Let's begin with a leucine, the very last residue in the chain of our target, the chemotaxis protein CheW from Vulcanibacillus modesticaldus. It belongs to a site where hydrophobic side chains on strands are bordered by loops carrying a few charges.

Here is the target: MKEGKTKMAEKQYVFLKLAEEEYGIDILHVREIINYQETTKLPNTSNVIDGVINFRGNIIPVINLKKRFNYNETIVKENSKIIIVNMREINIGLIVDEASHISTLDEKDIEDSLETVEGMDQKYIAGIGRMNGKIVILLNLSEIISL

And here is our starting design, a helical minibinder of 72 residues: MRDLDDVAFELKMYSIIADAAIRKGKYDLARQALDLVADNLDYLASVDDEEARRIYEEAKRPYDELVRRLNQ

In silico complex, binder last:
């Protein structure tokens, strides 16, 4: 009856900020957005995992996206959030400065990434979206969590 | 049947967490991580599949070593 229309017409994204930059992640991966909670730091792990948190009684790895993207300043802000995503059957927390809203992008407003984003590895970019006259970088979570 | 690539990813992720936790003396955290590794190893052992057997064999040795380090 209505199957297939979503693929052709619209995709939903959770929008987040790292410093001054806004990014989108596919809502299908998002389980929950929580207030930042102190992580158990695991120094000398891989470059990907910043630490762990207890989420609903289970330990989950946490990634600081500013560190992952090699930002100059990676300090966790007072209003920081953790976006809990489910990827490859496990829950992973993403530390972000803001988790601002959920919006829909029409597939025609999404392009494959042909632009170089300064300071960011192109493999982390799934595409470029246009929303309200602004460009929003759509993230490739599979590459971001890759070990 | 679970996606075996996803099982392998979970095994690797929590083995890394367990190793780091042991090195930092966070033994309760290491045990929690290793319990998750063990659950996935048990699952792989229950599946009659050549790929599952290969993943099991690859993850079992590091798991056993981590357990020994935790209990030393």
């Amino acid at each position: 009856m209505k199957e297939g229309k979503t693929k052709m017409a619209e995709k939903q994204y959770v929008f987040l900020k790292l410093a001054e930059e806004e990014y989108g992640i596919d809502i299908l991966h998002v389980r929950e957005i929580i207030n930042y909670q102190e992580t158990t730091k695991l120094p000398n792990t891989s470059n990907v995992i910043d630490g762990v948190i207890n989420f609903r009684g289970n330990i989950i790895p946490v990634i600081n996206l500013k560190k992952r993207f090699n930002y100059n300043e990676t300090i966790v802000k007072e209003n920081s959030k953790i976006i809990i995503v489910n990827m490859r059957e496990i829950n992973i927390g993403l530390i972000v400065d803001e988790a601002s809203h959920i919006s829909t992008l029409d597939e025609k407003d999404i392009e494959d990434s042909l632009e170089t984003v300064e300071g960011m590895d192109q493999k982390y970019i799934a595409g470029i979206g246009r929303m309200n006259g602004k460009i929003v970088i759509l993230l490739n979570l599979s590459e971001i969590i890759s070990l | 049947m679970r996606d075996l690539d996803d099982v392998a990813f979970e095994l690797k992720m929590y083995s890394i967490i367990a190793d780091a936790a042991i090195r930092k003396g966070k033994y309760d955290l290491a045990r929690q991580a290793l319990d998750l590794v063990a659950d996935n190893l048990d699952y792989l052992a229950s599946v009659d599949d050549e790929e599952a057997r290969r993943i099991y064999e690859e993850a079992k040795r590091p798991y056993d070593e981590l357990v020994r380090r935790l209990n030393q």

Every structure and binding outcome I describe comes from a model, and none has been measured. At the outset, the binder's first helix lays M13 and I17 on the hydrophobic patch and K12 against that final leucine, target L147. Each variant adds one mutation to the best design so far.

We start with K12E, reversing the charge of the first-helix lysine that rests on target L147. The prediction is that this variant will keep about the affinity of the starting design. The glutamate still lies against L147, while binder I16 and A20 pick up target T45 and L42, respectively. Positive charge seems dispensable here in this pose, but with no clear gain, we keep the lysine.

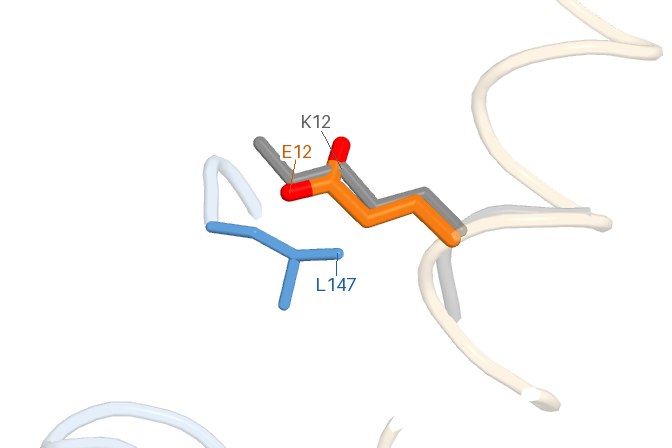
K12E beside target L147, with the old side chain in gray, the new one in orange and the target in blue. These views use one predicted model apiece and draw its polar contacts as dashes; the discussion ignores those that don't recur across predictions.

F9W enlarges a first-helix phenylalanine that only grazes target I145. If I had to sum up the prediction, it'd be much worse. The model can no longer place the binder with confidence, so I have no new contacts to go on. Perhaps the larger ring simply lacks room.

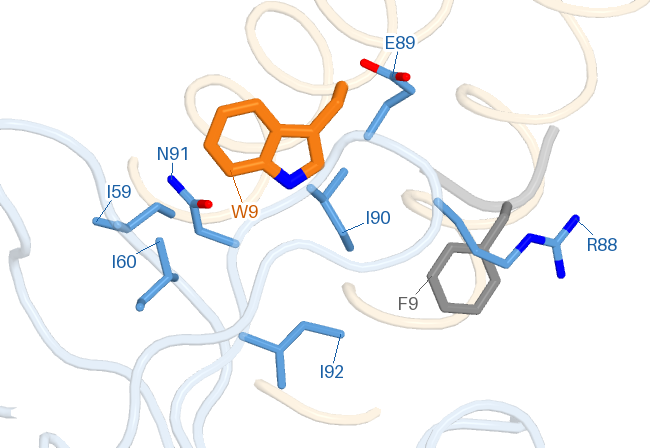
F9W laid onto the earlier pose, near target I59, R88, I90 and I92.

D6E lengthens a first-helix aspartate that has no lasting contact with the target. Compared with the best design so far, it produces far looser predicted binding. No reliable pose emerges. That is a big response to one extra methylene, and the contacts don't explain it.

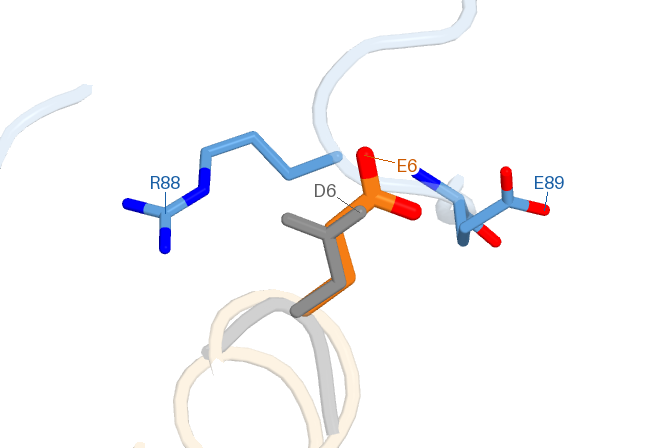
D6E laid onto the earlier pose, near target R88 and E89.

K12L puts a leucine in place of the lysine lying against target L147. If you make this mutation, modelled binding goes down sharply, and the binder's placement becomes uncertain. Since glutamate is tolerated, I suspect this position is partly exposed to water and needs a polar tip.

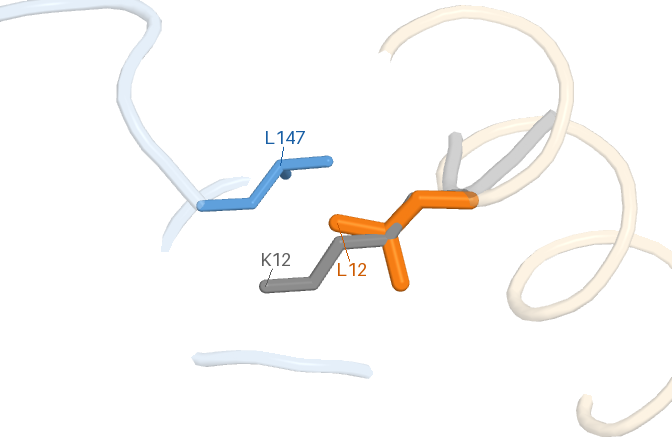
K12L laid onto the earlier pose, beside target L147.

E10Q takes the charge off a first-helix glutamate that has no steady partner on the target. For this variant, the interface is predicted to bind far better, and it becomes the best design so far. The pose shifts, with Q10 hydrogen bonding to the backbone of target R88 and resting on I90. Binder R2 gains a salt bridge to target E89, binder F9 reaches target I92, and binder K12 bonds to the backbone of target L147. Glutamine can donate a hydrogen bond where glutamate cannot, and losing a negative charge near E89 may also help the helix settle.

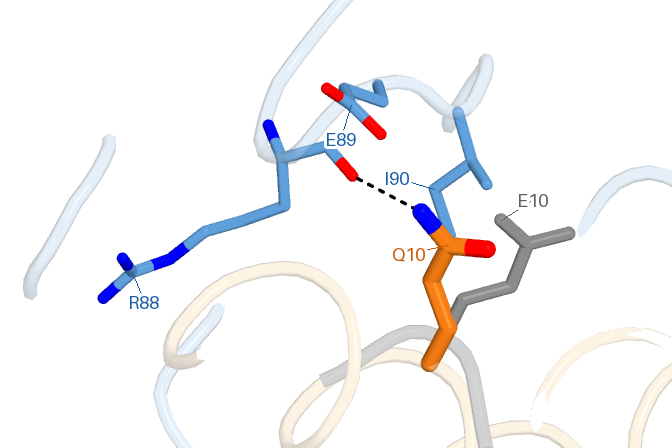
E10Q with target R88, E89 and I90.

With Q10 carried forward, I16L moves the branch of a first-helix side chain that now touches target L147. This variant is expected to hold roughly the same affinity. Leucine meets the same partner, so either shape apparently serves, and we stay with isoleucine.

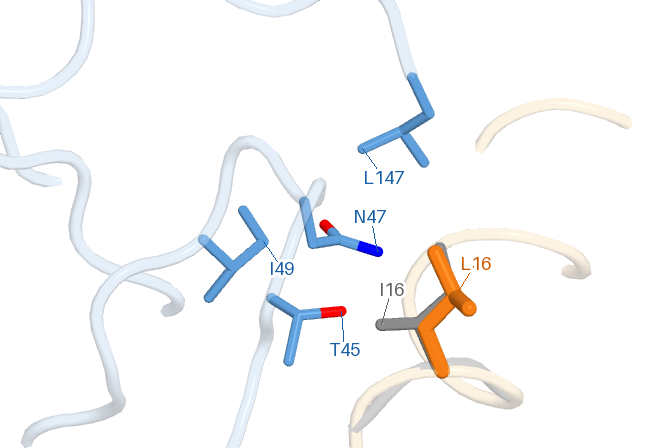
I16L with target T45, N47, I49 and L147.

K24R changes a lysine late in the first helix, which hydrogen bonds to the backbone of target K41 and leans on P43. In a word, the prediction is neutral. Arginine makes both contacts too, presumably because it is another long hydrogen bond donor. The lysine stays.

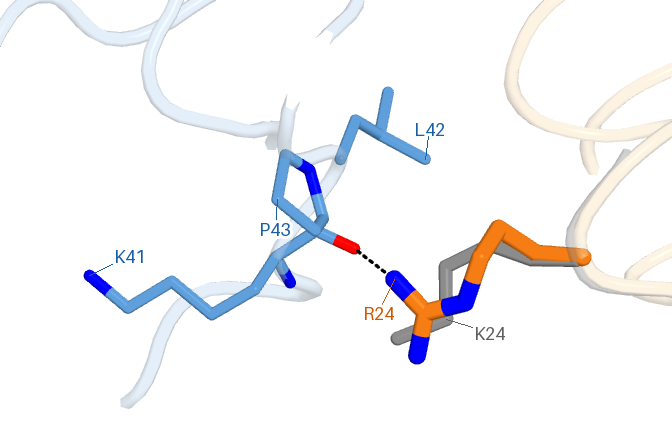
K24R with target K41, L42 and P43.

K24W replaces that same lysine, the partner of target K41 and P43, with a broad aromatic ring. Set against the best design so far, it gives looser computed binding. The pose shifts, and the tryptophan lies on target T40, V52, I53, N54 and I59. Binder M13 and I16 find new hydrophobic contacts, but binder R2 loses its salt bridge and F9 leaves target L147. The ring seems to draw the binder into a less favorable arrangement.

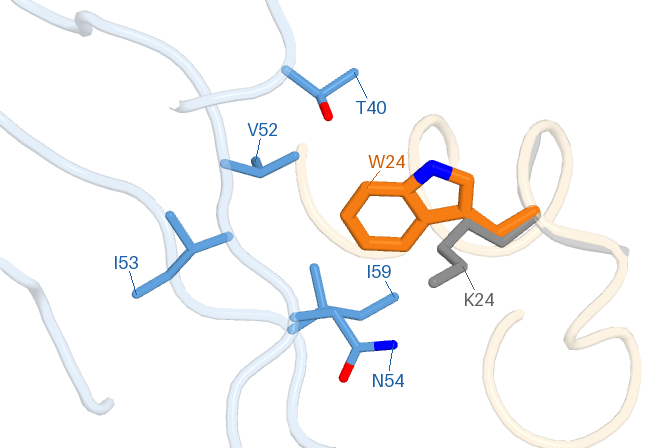
K24W with the old binder laid onto the new pose, near target T40, V52, I53, N54 and I59.

R2I sits in the binder's opening loop, where the arginine pairs with target E89. Make this change, and predicted binding falls a long way. Isoleucine finds no stable contact, which suggests that this salt bridge matters a good deal.

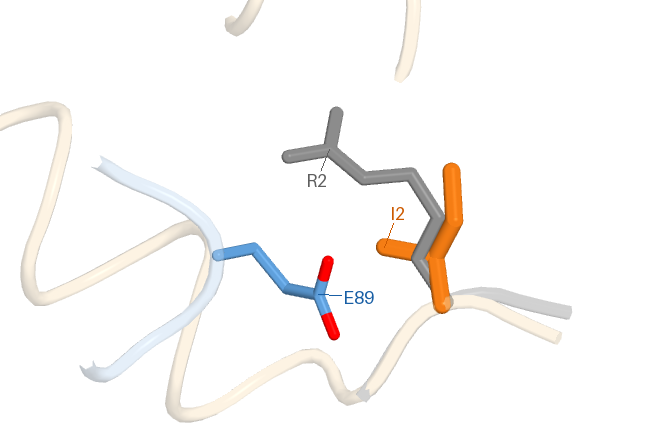
R2I with target E89.

Over on the second helix, Q32H changes a glutamine that rests on target I59. Here the modelled interface binds far worse. Histidine still touches I59, but binder L36 loses its contact with that residue, while binder K24 adds one with target K41. A rigid ring may disturb how the helix sits, though these modest changes hardly explain so large a drop.

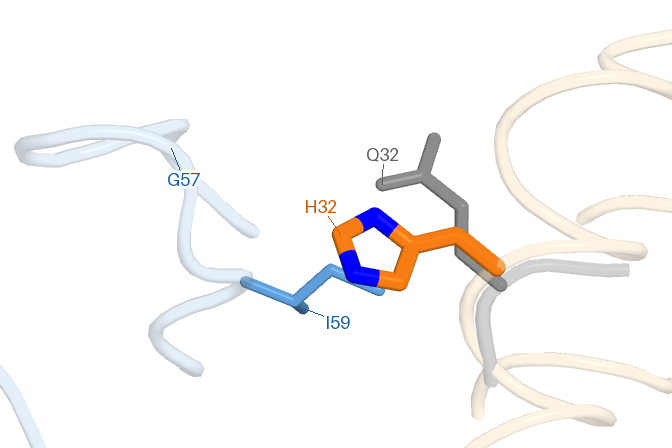
Q32H with target G57 and I59.

K12Q takes us back to the lysine that now both touches target L147 and bonds to its backbone. The model says this variant will lose affinity. Glutamine stays against L147 without making the hydrogen bond, and binder I16 slips off L147. In this pose, lysine's reach or charge probably helps it hold the end of the target's chain.

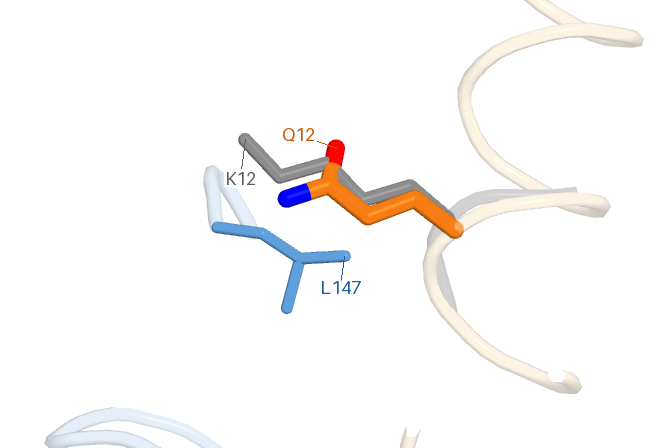
K12Q with target L147.

A21I adds bulk to a first-helix alanine that just brushes target L42. My one word for the computed result is worse. Isoleucine does settle against L42, and new contacts appear with target R88, T45 and T40. However, binder I16, K24 and L29 lose their packing against target L147, P43 and V52, respectively. I read the extra bulk as a wedge that unsettles its neighbors.

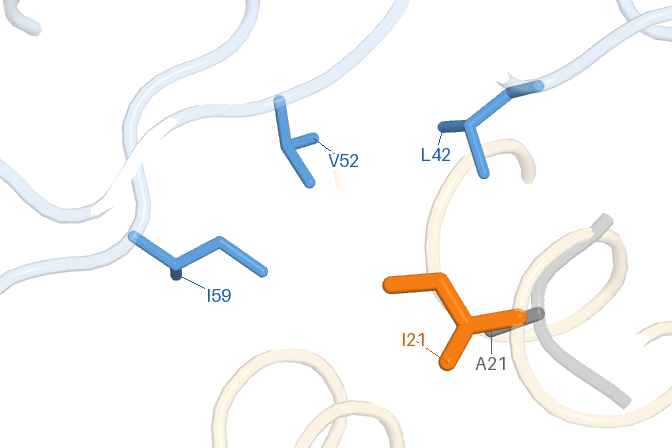
A21I with target L42, V52 and I59.

D6N neutralizes an aspartate that, in the current pose, lies against target R88 and forms a salt bridge with it, while also sitting near the like charge of target E89. Relative to the best design so far, it yields weaker predicted binding. Asparagine touches both residues and hydrogen bonds to R88, but the salt bridge is gone. That attraction appears to be worth more than relief from the repulsion.

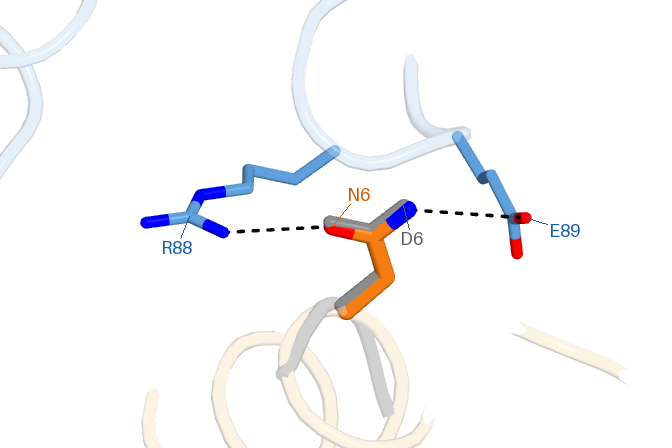
D6N with target R88 and E89.

I17Q puts an amide in the first helix where isoleucine nestles among target L42, V52 and P61. If you do this, computed binding drops steeply, and the model offers no trustworthy pose. The likely reason is that a polar group must shed water to enter this greasy patch and gets little in return.

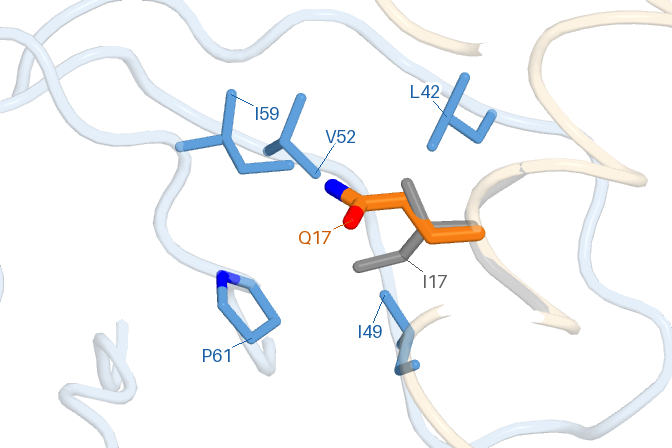
I17Q laid onto the earlier pose, among target L42, I49, V52, I59 and P61.

K12W brings tryptophan to the position where lysine touches target L147 and bonds to its backbone. For this variant, the interface is expected to bind much worse. The binder has no dependable placement, just as with leucine, which strengthens the inference that hydrophobic side chains don't suit this spot.

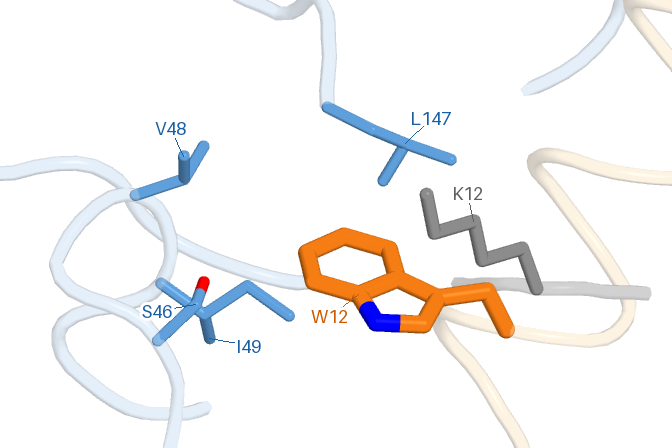
K12W with target S46, V48, I49 and L147.

F9K puts a charge in place of a ring now surrounded by target R88, I90, I92, I145 and L147. This variant is predicted to lose a great deal of affinity, and no convincing pose remains. Lysine would probably give up the ring's packing while burying a positive charge next to an arginine.

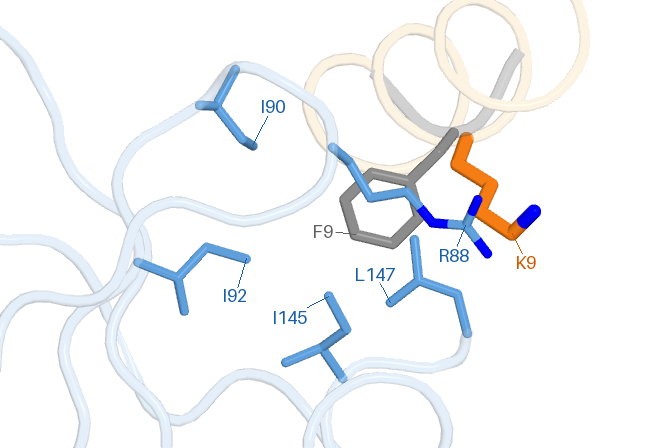
F9K laid onto the earlier pose, among target R88, I90, I92, I145 and L147.

A20G removes a first-helix methyl group that presses on target L42 and P43. Summed up in a word, the prediction is better, and this becomes the best design so far. Glycine only skims those two residues. It usually costs a helix some stability, and no new contact explains the gain. One possibility is that the target's loop sits more comfortably with extra room.

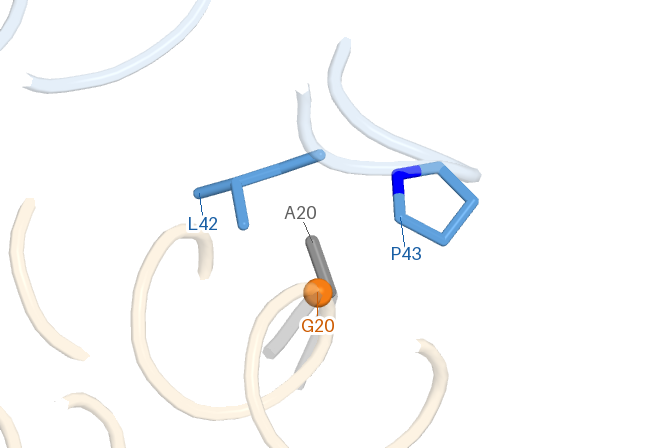
A20G with target L42 and P43.

With Q10 and G20 both in place, D5E lengthens a first-helix aspartate that scarcely reaches target R88. Compared with the best design so far, it produces about equivalent modelled binding. Glutamate does form a salt bridge with R88, but perhaps adds little because binder D6 already pairs with that arginine. We keep the aspartate.

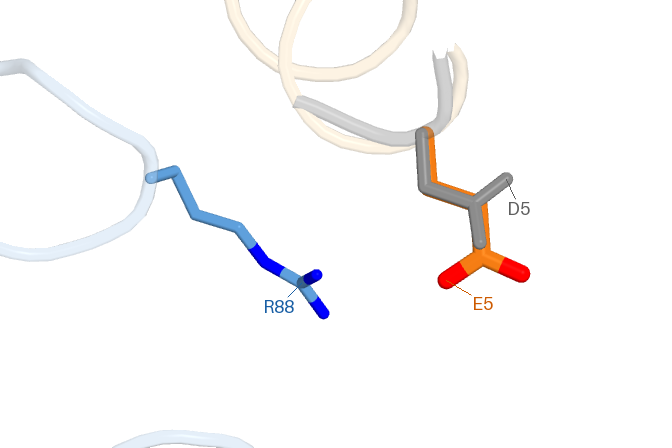
D5E with target R88.

So the best design overall carries E10Q and A20G, and it is predicted to bind far better than the start, with a confidently modelled interface.

Here is its sequence: MRDLDDVAFQLKMYSIIADGAIRKGKYDLARQALDLVADNLDYLASVDDEEARRIYEEAKRPYDELVRRLNQ

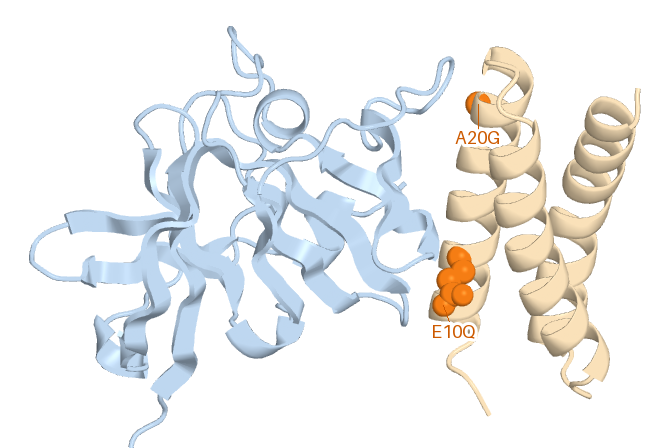
The final complex, with the target in pale blue, the binder in pale orange and the mutations E10Q and A20G as orange spheres.

What does this target want from a binder? The predictions favor a hydrophobic center on the first helix: F9 among target I90, I92, I145 and L147, M13 on target I49, P61 and L147, and I17 on target L42, V52 and P61. Isoleucine or leucine serves at binder position 16, and the second helix covers target I59 with L29 and Q32.

Around that center, they favor polar side chains that reach the backbone of the target's loops: glutamine at binder position 10 for R88, lysine at 12 for L147, and lysine or arginine at 24 for K41. They also favor matched charges, binder R2 with target E89 and binder D6 with target R88, and small residues facing target L42, with glycine at 20 and alanine at 21.

They argue against lysine or tryptophan at binder position 9, glutamine at 17, histidine at 32, a longer or uncharged replacement for D6, and hydrophobic replacements at 2, 12 or 24. And since several variants gain contacts with no predicted benefit, judge each new contact by what happens to the rest of the interface.